The target is a putative transcriptional regulator: MNTDKENRSVCPIANLLDVVGDKWTLLIIRDLFLGKKRFAEFAESEEKIPTNILAARLKRMEKLGLLKKNPYQNNPVRFEYFLTEKGKSLESILTEMVRWGLRYVKGTKIFPRVKPEL

The starting nanobody, numbered sequentially along its chain, is: EVQLVESGGGLVQPGGSLRLSCAASGFDFDHYVMSWVRQAPGKGLEWVADISAQSEVNYYVDSVKGRFTISRDNAKKSLYLQMNSLRAEDTAVYYCARLEVTGLRRLKLAHRGQGTLVTVSS

The two are predicted to dock like this:
């Protein structure tokens, strides 16, 4: 029994929301899929995540096993981030969010734009 | 079953205009990104333009920017392509296409109609 984390219910949707249900976690995962890997790159996103929140989210995501970090600089120490297999598994959920946004939300476009496969 | 039926093609002089229409049936038209693709004689398919379910234009190929306008009417389940200032290189069979989202930024041509021929001849 994990006393640090107690599920609200057995519902898989509720349990997933406890992992990714804030405004920022899935956007960081989106940015990792788009090839961003450094703190400054995440901070530059159009949604403009506050830096204190970004730092806390990256730390939490590592603890939850969604990403890993590697140092690329020592003085001061700075990290590059990449998705774990668990983190990569969220791609299909993000893809469904893209479908939903394109279907229902005005002003939503494919981001960034690429040519379709023919 | 998905059906896409194009119309409005024909013979036109350079500088002229045509309006293509596409009637869609057999699926929830207002759920999908739609596109026009074209195939010039002896060439492969070229992606011309696409438009989201909320009528946000995502793309025009550079060669048609400023001359072609994609639009849709979800109530009529119809897709349109207004083609102005036509050039000989616009000669092609034009296809109405339904796209599928297959990744965060990946689109795939899933269905197309039989096409309508546009010939621009001087």
């Amino acid at each position: 029994m994990n006393t640090d984390k107690e599920n609200r219910s057995v519902c898989p949707i509720a349990n997933l929301l406890d992992v990714v249900g804030d405004k920022w976690t899935l956007l960081i995962i989106r940015d990792l899929f788009l090839g961003k890997k450094r703190f400054a790159e995440f901070a530059e996103s159009e949604e403009k995540i506050p830096t204190n929140i970004l730092a806390a989210r990256l730390k939490r995501m590592e603890k939850l096993g969604l990403l890993k970090k590697n140092p690329y600089q020592n003085n001061p120490v700075r990290f590059e981030y990449f998705l774990t297999e668990k983190g990569k598994s969220l791609e299909s959920i993000l893809t469904e969010m893209v479908r939903w946004g394109l279907r229902y939300v005005k002003g939503t476009k494919i981001f960034p734009r690429v040519k379709p496969e023919l | 079953e998905v059906q896409l039926v194009e119309s409005g093609g024909g013979l036109v002089q350079p500088g002229g205009s045509l309006r293509l229409s596409c009637a869609a049936s057999g699926f929830d038209f207002d759920h999908y990104v739609m596109s026009w693709v074209r195939q010039a004689p002896g060439k492969g398919l070229e992606w011309v333009a696409d438009i989201s379910a909320q009528s946000e234009v995502n793309y025009y190929v550079d060669s048609v920017k400023g001359r072609f306008t994609i639009s849709r009417d979800n109530a009529k389940k119809s897709l349109y392509l207004q083609m102005n200032s036509l050039r000989a290189e616009d000669t092609a069979v034009y296809y109405c296409a339904r796209l599928e989202v297959t990744g965060l930024r990946r689109l795939k041509l899933a269905h197309r109609g039989q096409g309508t021929l546009v010939t621009v001849s001087s």

Nothing here is measured in a lab: every structure is a prediction, and every outcome is computed from the predicted interface.

## Candidate 1: Leu104 to Phe

We begin in the binder's CDR3, where Leu104 rests against the target's Arg30, Phe33, Glu91 and Leu94. Looking at Leu104 to Phe, the predicted binding verdict is neutral. The ring keeps those neighbors and reaches the target's Leu34, while its backbone hydrogen-bonds to Thr95. Leucine seems to be large enough already, so the starting design remains the current lead.

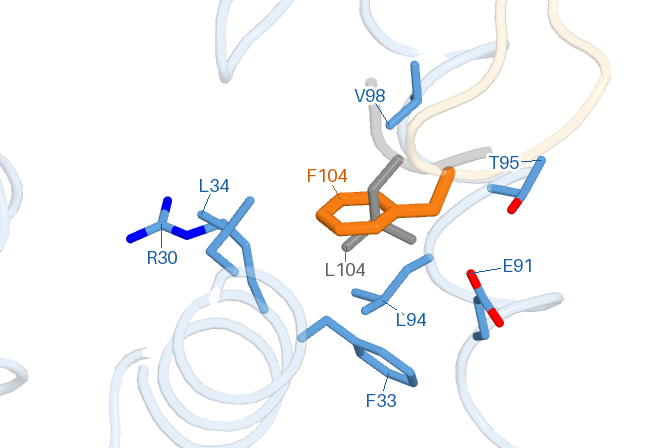
Leu104 to Phe, with the old side chain in gray, the new one in orange, and target residues including Phe33, Leu34 and Leu94 in blue. Each close-up shows one of several predicted models, with close polar atoms joined by dashes; the text follows the consensus of the predictions, so the two can differ.

## Candidate 2: His31 to Asp and Glu56 to Asp

His31 in CDR1 touches the target's Arg103. Glu56 in CDR2 hydrogen-bonds to the backbone of the target's Gly107 and touches Lys109. When introduced together, His31 to Asp and Glu56 to Asp have no clear effect on predicted binding. The Arg103 contact and the Gly107 bond both survive, which may be why. Neither replacement is kept.

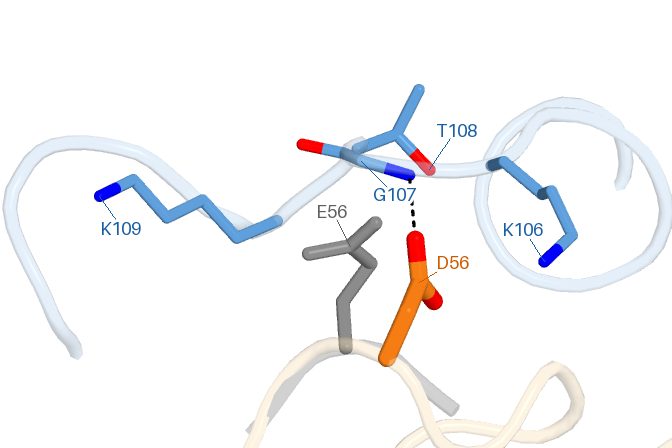
Glu56 to Asp beside target residues Lys106 to Lys109.

## Candidate 3: Asp30 to Leu

Asp30 in CDR1 only grazes the target's Arg103. Following Asp30 to Leu, the target is expected to be bound about as well as by the current lead. Leucine is just as peripheral, so the chemistry here probably matters little.

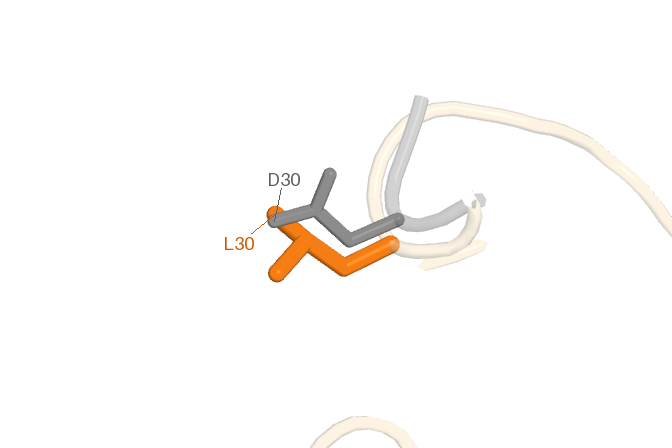
Asp30 to Leu, with no target residue near enough to draw.

## Candidate 4: Arg105 to Asn

Back in CDR3, Arg105 lies against the target's Leu34, Pro112 and Val114. With Arg105 to Asn, the binder is predicted to grip the target better, and we have a new lead. Asparagine touches the same residues, so the contacts don't explain the gain. Perhaps these nonpolar surroundings accept a small neutral side chain more readily than a long charged one.

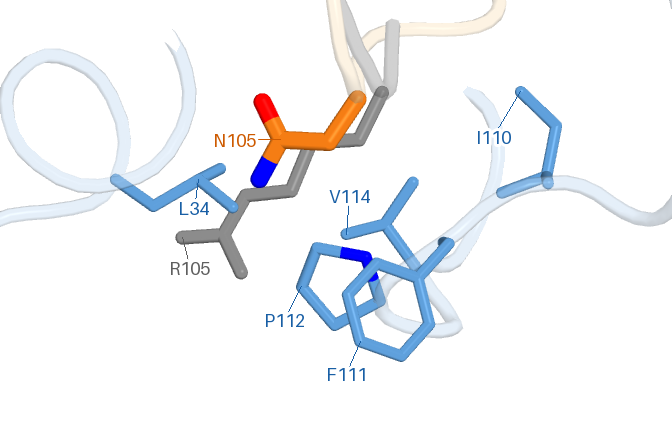
Arg105 to Asn with the target's Leu34, Pro112 and Val114.

## Candidate 5: Leu104 to Asn

We return to Leu104, beside the target's Arg30, Phe33, Glu91 and Leu94. In the modelled complex, the Leu104 to Asn variant binds far less favorably than the current lead. Of those partners, only Phe33 and Leu94 remain. Since leucine and phenylalanine both serve, this patch appears to need a sizeable hydrophobic group, and leucine stays.

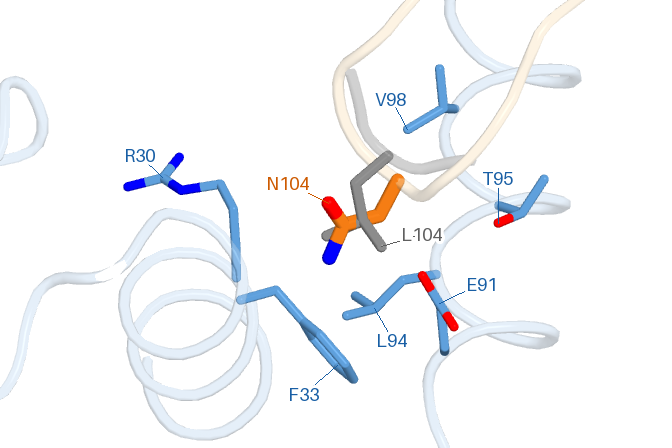
Leu104 to Asn with the target's Arg30, Phe33, Glu91 and Leu94.

## Candidate 6: Glu56 to Asp

In the current lead, Glu56 touches the target's Lys106 and Gly107, bonding to the latter's backbone. For Glu56 to Asp alone, the computed binding verdict is neutral. The shorter acid still makes that bond and still meets Lys106, suggesting that glutamate's extra reach is unnecessary. The lead is unchanged.

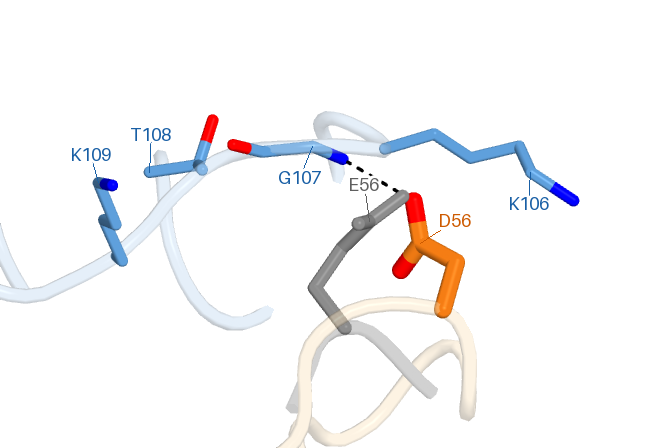
Glu56 to Asp near the target's Lys106 and Gly107.

## Candidate 7: Glu56 to Ser

Now the same glutamate, next to the target's Lys106 and Gly107, gives way to a small uncharged residue. When introduced into this binder, Glu56 to Ser leaves predicted binding about where it was. Serine also keeps the Gly107 bond and the Lys106 contact, so the negative charge looks dispensable too. We keep the current lead.

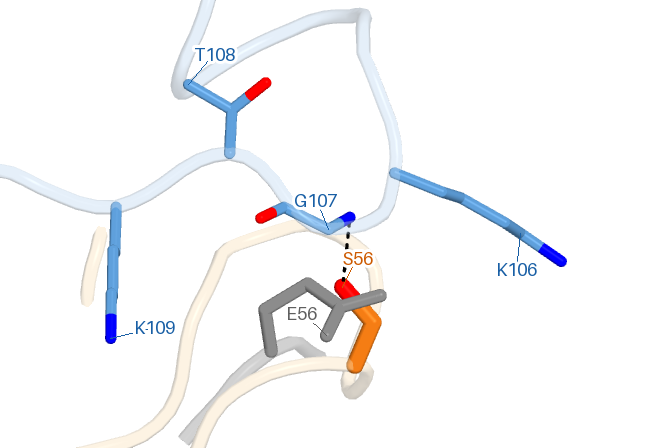
Glu56 to Ser beside target residues Lys106 to Lys109.

## Candidate 8: Ser52 to Thr and Ala53 to Pro

In CDR2, Ser52 hardly reaches the target's Leu102 and Thr108, while Ala53 leans on the target's Arg103. Following Ser52 to Thr and Ala53 to Pro, the target is expected to be bound better than by the current lead, and both are carried forward.

Both new residues meet the target's Leu102, and proline retains Arg103. Elsewhere, the binder's Asp50 gains a salt bridge to the target's Arg113, and the binder's Asn58 and Asn105 hydrogen-bond to the target backbone at Ile110 and Pro112, respectively. Added nonpolar contact and a stiffer loop could both help, but we can't divide the credit between the replacements.

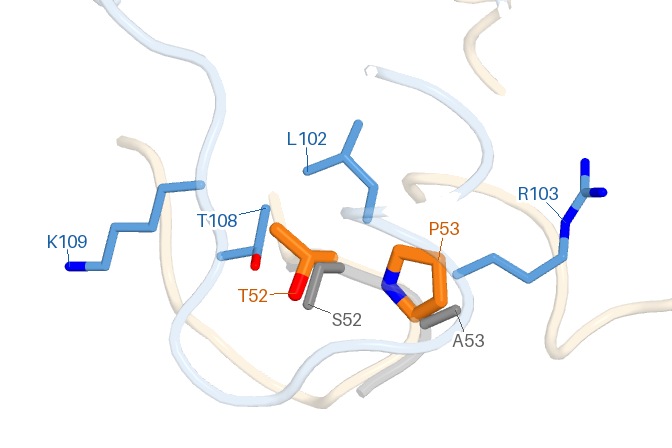
Ser52 to Thr and Ala53 to Pro with the target's Leu102, Arg103, Thr108 and Lys109.

## Candidate 9: His31 to Asp

The binder's His31 still sits against the target's Arg103. With His31 to Asp alone, the predicted grip is about the same. Aspartate does form a salt bridge with that arginine, but the cost of drawing the charges out of water may cancel the benefit. Histidine stays.

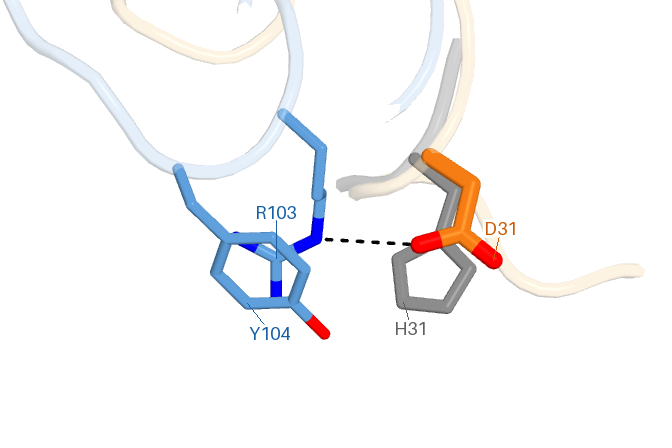
His31 to Asp with the target's Arg103 and Tyr104.

## Candidate 10: Leu107 to Asn

Leu107 in CDR3 contacts the target's Ile110 and Pro116 and pairs backbone to backbone with Glu117. In the modelled complex, the Leu107 to Asn variant binds far less favorably than the current lead. Asparagine only skims target residues Ile110 to Arg113, the backbone pairing is gone, and several CDR2 contacts go too. The leucine, which we keep, probably anchors this target loop.

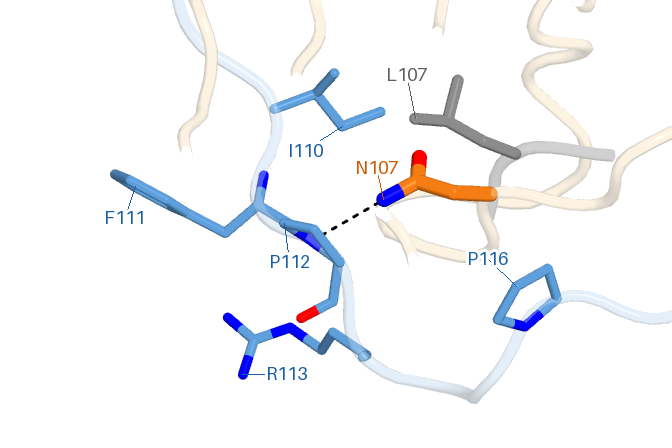
Leu107 to Asn with target residues Ile110 to Arg113 and Pro116.

## Candidate 11: Lys108 to Thr

Next door, the binder's Lys108 lies along the target's Glu117. Looking at Lys108 to Thr, the predicted verdict is neutral, and the lead stands. Threonine nearly loses that contact, while the binder's Arg106 switches its salt bridge from the target's Glu91 to Glu117, possibly compensating.

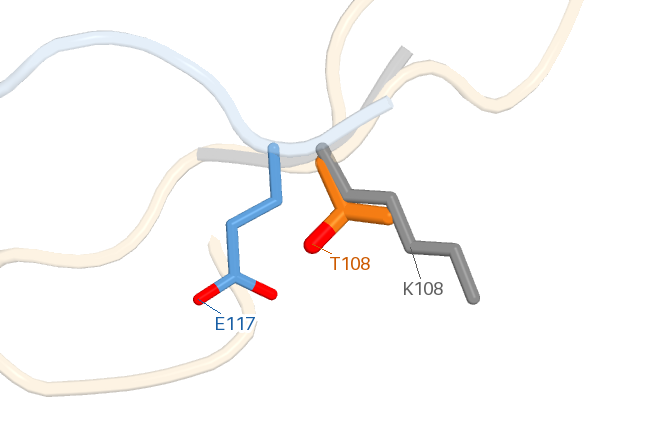
Lys108 to Thr with the target's Glu117.

## Candidate 12: Gly103 to Asn

Gly103 in CDR3 just brushes the target's Thr95. When introduced, Gly103 to Asn has little effect on computed binding. Asparagine hydrogen-bonds to the target's Glu91, but the binder's Arg106 loses its salt bridge to that same residue. This looks like an even trade, and glycine stays.

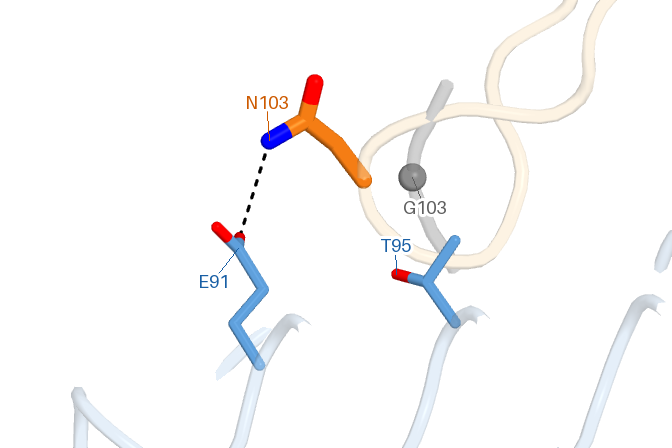
Gly103 to Asn with the target's Glu91 and Thr95.

## Candidate 13: Leu107 to Met

Here is Leu107 again, against the target's Ile110 and Pro116 and paired with Glu117. Following Leu107 to Met, the target is expected to be bound as well as by the current lead. Methionine preserves all of these contacts, which asparagine did not, so hydrophobic character seems to count for more than exact shape. The lead keeps leucine.

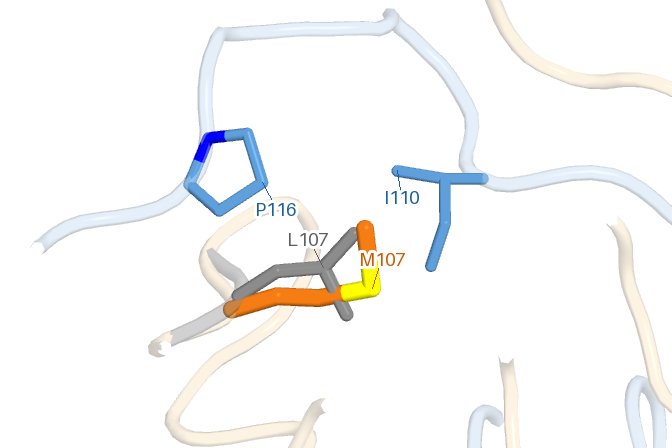
Leu107 to Met with the target's Ile110 and Pro116.

## Candidate 14: Glu56 to Thr

Glu56 now touches the target's Gly107 and Lys109, still bonding to the Gly107 backbone. With Glu56 to Thr, the binder is predicted to grip better, and this becomes the current lead.

Threonine gives up the bond but keeps Lys109, which the binder's Thr52 now also reaches. Serine was neutral, though in an earlier lead, so removing the charge is unlikely to be the whole story. Threonine's compact, branched shape may fit this loop better.

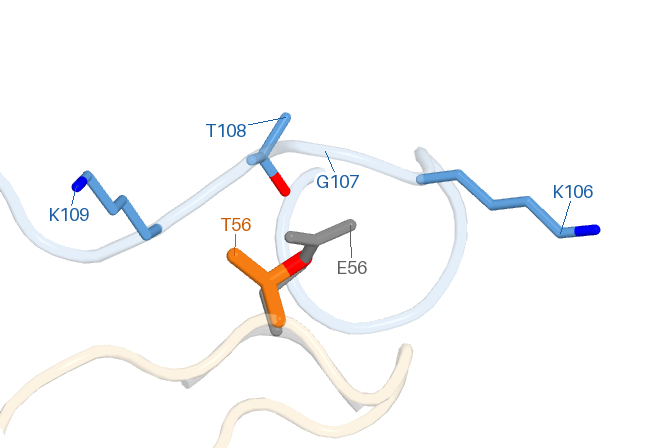
Glu56 to Thr beside target residues Lys106 to Lys109.

## Candidate 15: Thr102 to Pro

Thr102 in CDR3 makes only glancing contact with the target's Thr95 and Arg99. In the modelled complex, the Thr102 to Pro variant binds less favorably than the current lead and is set aside. Proline's own contacts are just as faint, but the binder's Arg106 trades the target's Glu91 for Glu117. The cost may be indirect, through a constrained CDR3 backbone.

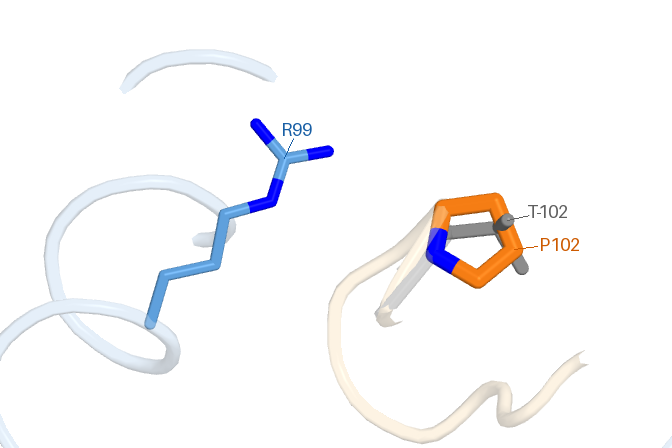
Thr102 to Pro with the target's Arg99.

## Candidate 16: Val101 to Trp

Val101 in CDR3 touches the target's Arg99 and hydrogen-bonds to it through its own backbone. For Val101 to Trp, the predicted verdict is strongly unfavorable. Tryptophan spreads over the target's Thr95, Val98, Arg99, Leu102 and Ile110, yet the Arg99 bond disappears, as does the bond from the binder's Asn105 to the target's Pro112. The bulky ring probably displaces CDR3, so valine stays.

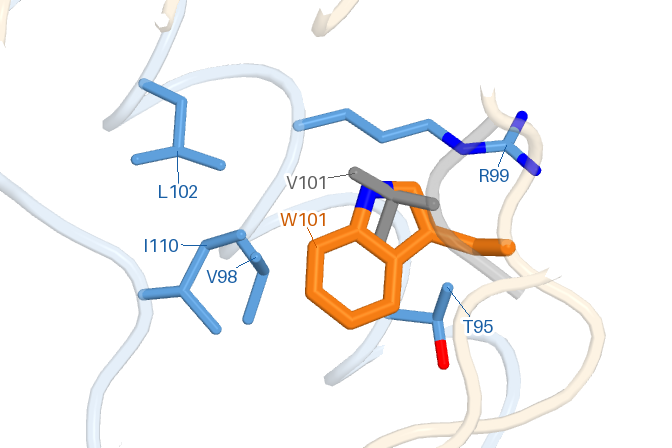
Val101 to Trp with the target's Thr95, Val98, Arg99, Leu102 and Ile110.

## Candidate 17: Pro53 to Lys

Pro53 in CDR2 nestles against the target's Leu102 and Arg103. When introduced, Pro53 to Lys severely impairs predicted binding. Lysine hydrogen-bonds to the Arg103 backbone, but it leaves Leu102 and puts a positive charge beside the arginine. Repulsion, lost packing and a looser loop are all plausible causes, and we keep proline.

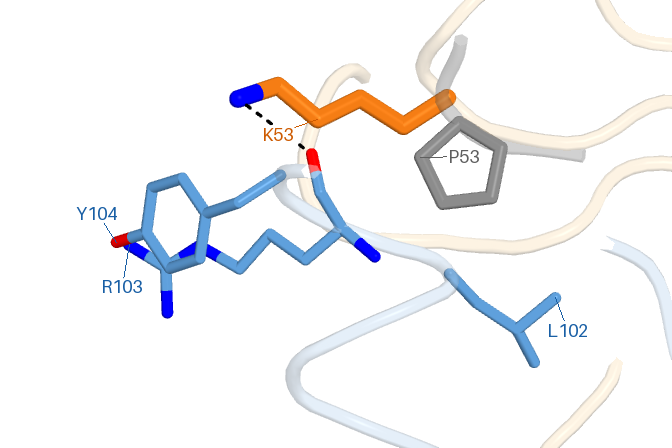
Pro53 to Lys with the target's Leu102, Arg103 and Tyr104.

## Candidate 18: Asn58 to Val

Asn58 in CDR2 touches the target's Ile110 and hydrogen-bonds to its backbone. Following Asn58 to Val, the target is expected to be bound worse than by the current lead. Valine finds no lasting contact, and the binder's Thr52 and Thr56 both lose the target's Lys109. The asparagine's bond likely helps seat CDR2, and it stays.

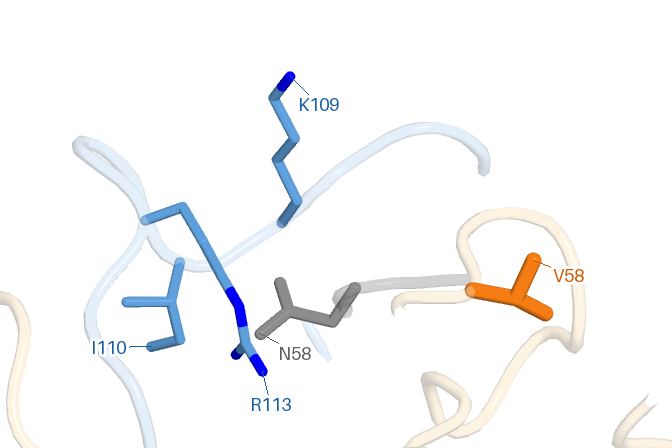
Asn58 to Val with the target's Lys109, Ile110 and Arg113.

## What this target wants

The best design of the series combines Ser52 to Thr, Ala53 to Pro, Glu56 to Thr and Arg105 to Asn. It is predicted to bind far better than the start, with a confidently modelled interface.

Its sequence is: EVQLVESGGGLVQPGGSLRLSCAASGFDFDHYVMSWVRQAPGKGLEWVADITPQSTVNYYVDSVKGRFTISRDNAKKSLYLQMNSLRAEDTAVYYCARLEVTGLNRLKLAHRGQGTLVTVSS

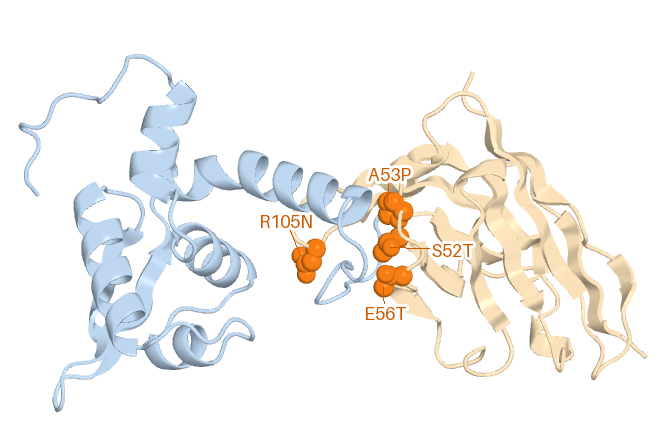
The whole final complex, with the target in pale blue, the binder in pale orange and the side chains that differ from the start as orange spheres.

The predictions favor hydrophobic anchors in the binder's CDR3: leucine or phenylalanine at 104, against the target's helical Phe33 and Leu94, and leucine or methionine at 107, against its Ile110 and Pro116. Around these they favor a compact valine at binder position 101 and asparagine over arginine at 105, with the backbone at 107 and 109 paired to the target's Glu117.

In CDR2, they favor Thr52 and Pro53 together over the target's Leu102, threonine at binder position 56, and an asparagine at 58 that can bond to the target backbone. Binder positions 30, 31, 103 and 108 are indifferent to the replacements tried, even when a salt bridge or hydrogen bond appears.

The predictions argue most strongly against a small polar residue at either anchor, a bulky ring at binder position 101 and a positive charge at 53. They also disfavor proline at 102 and valine at 58.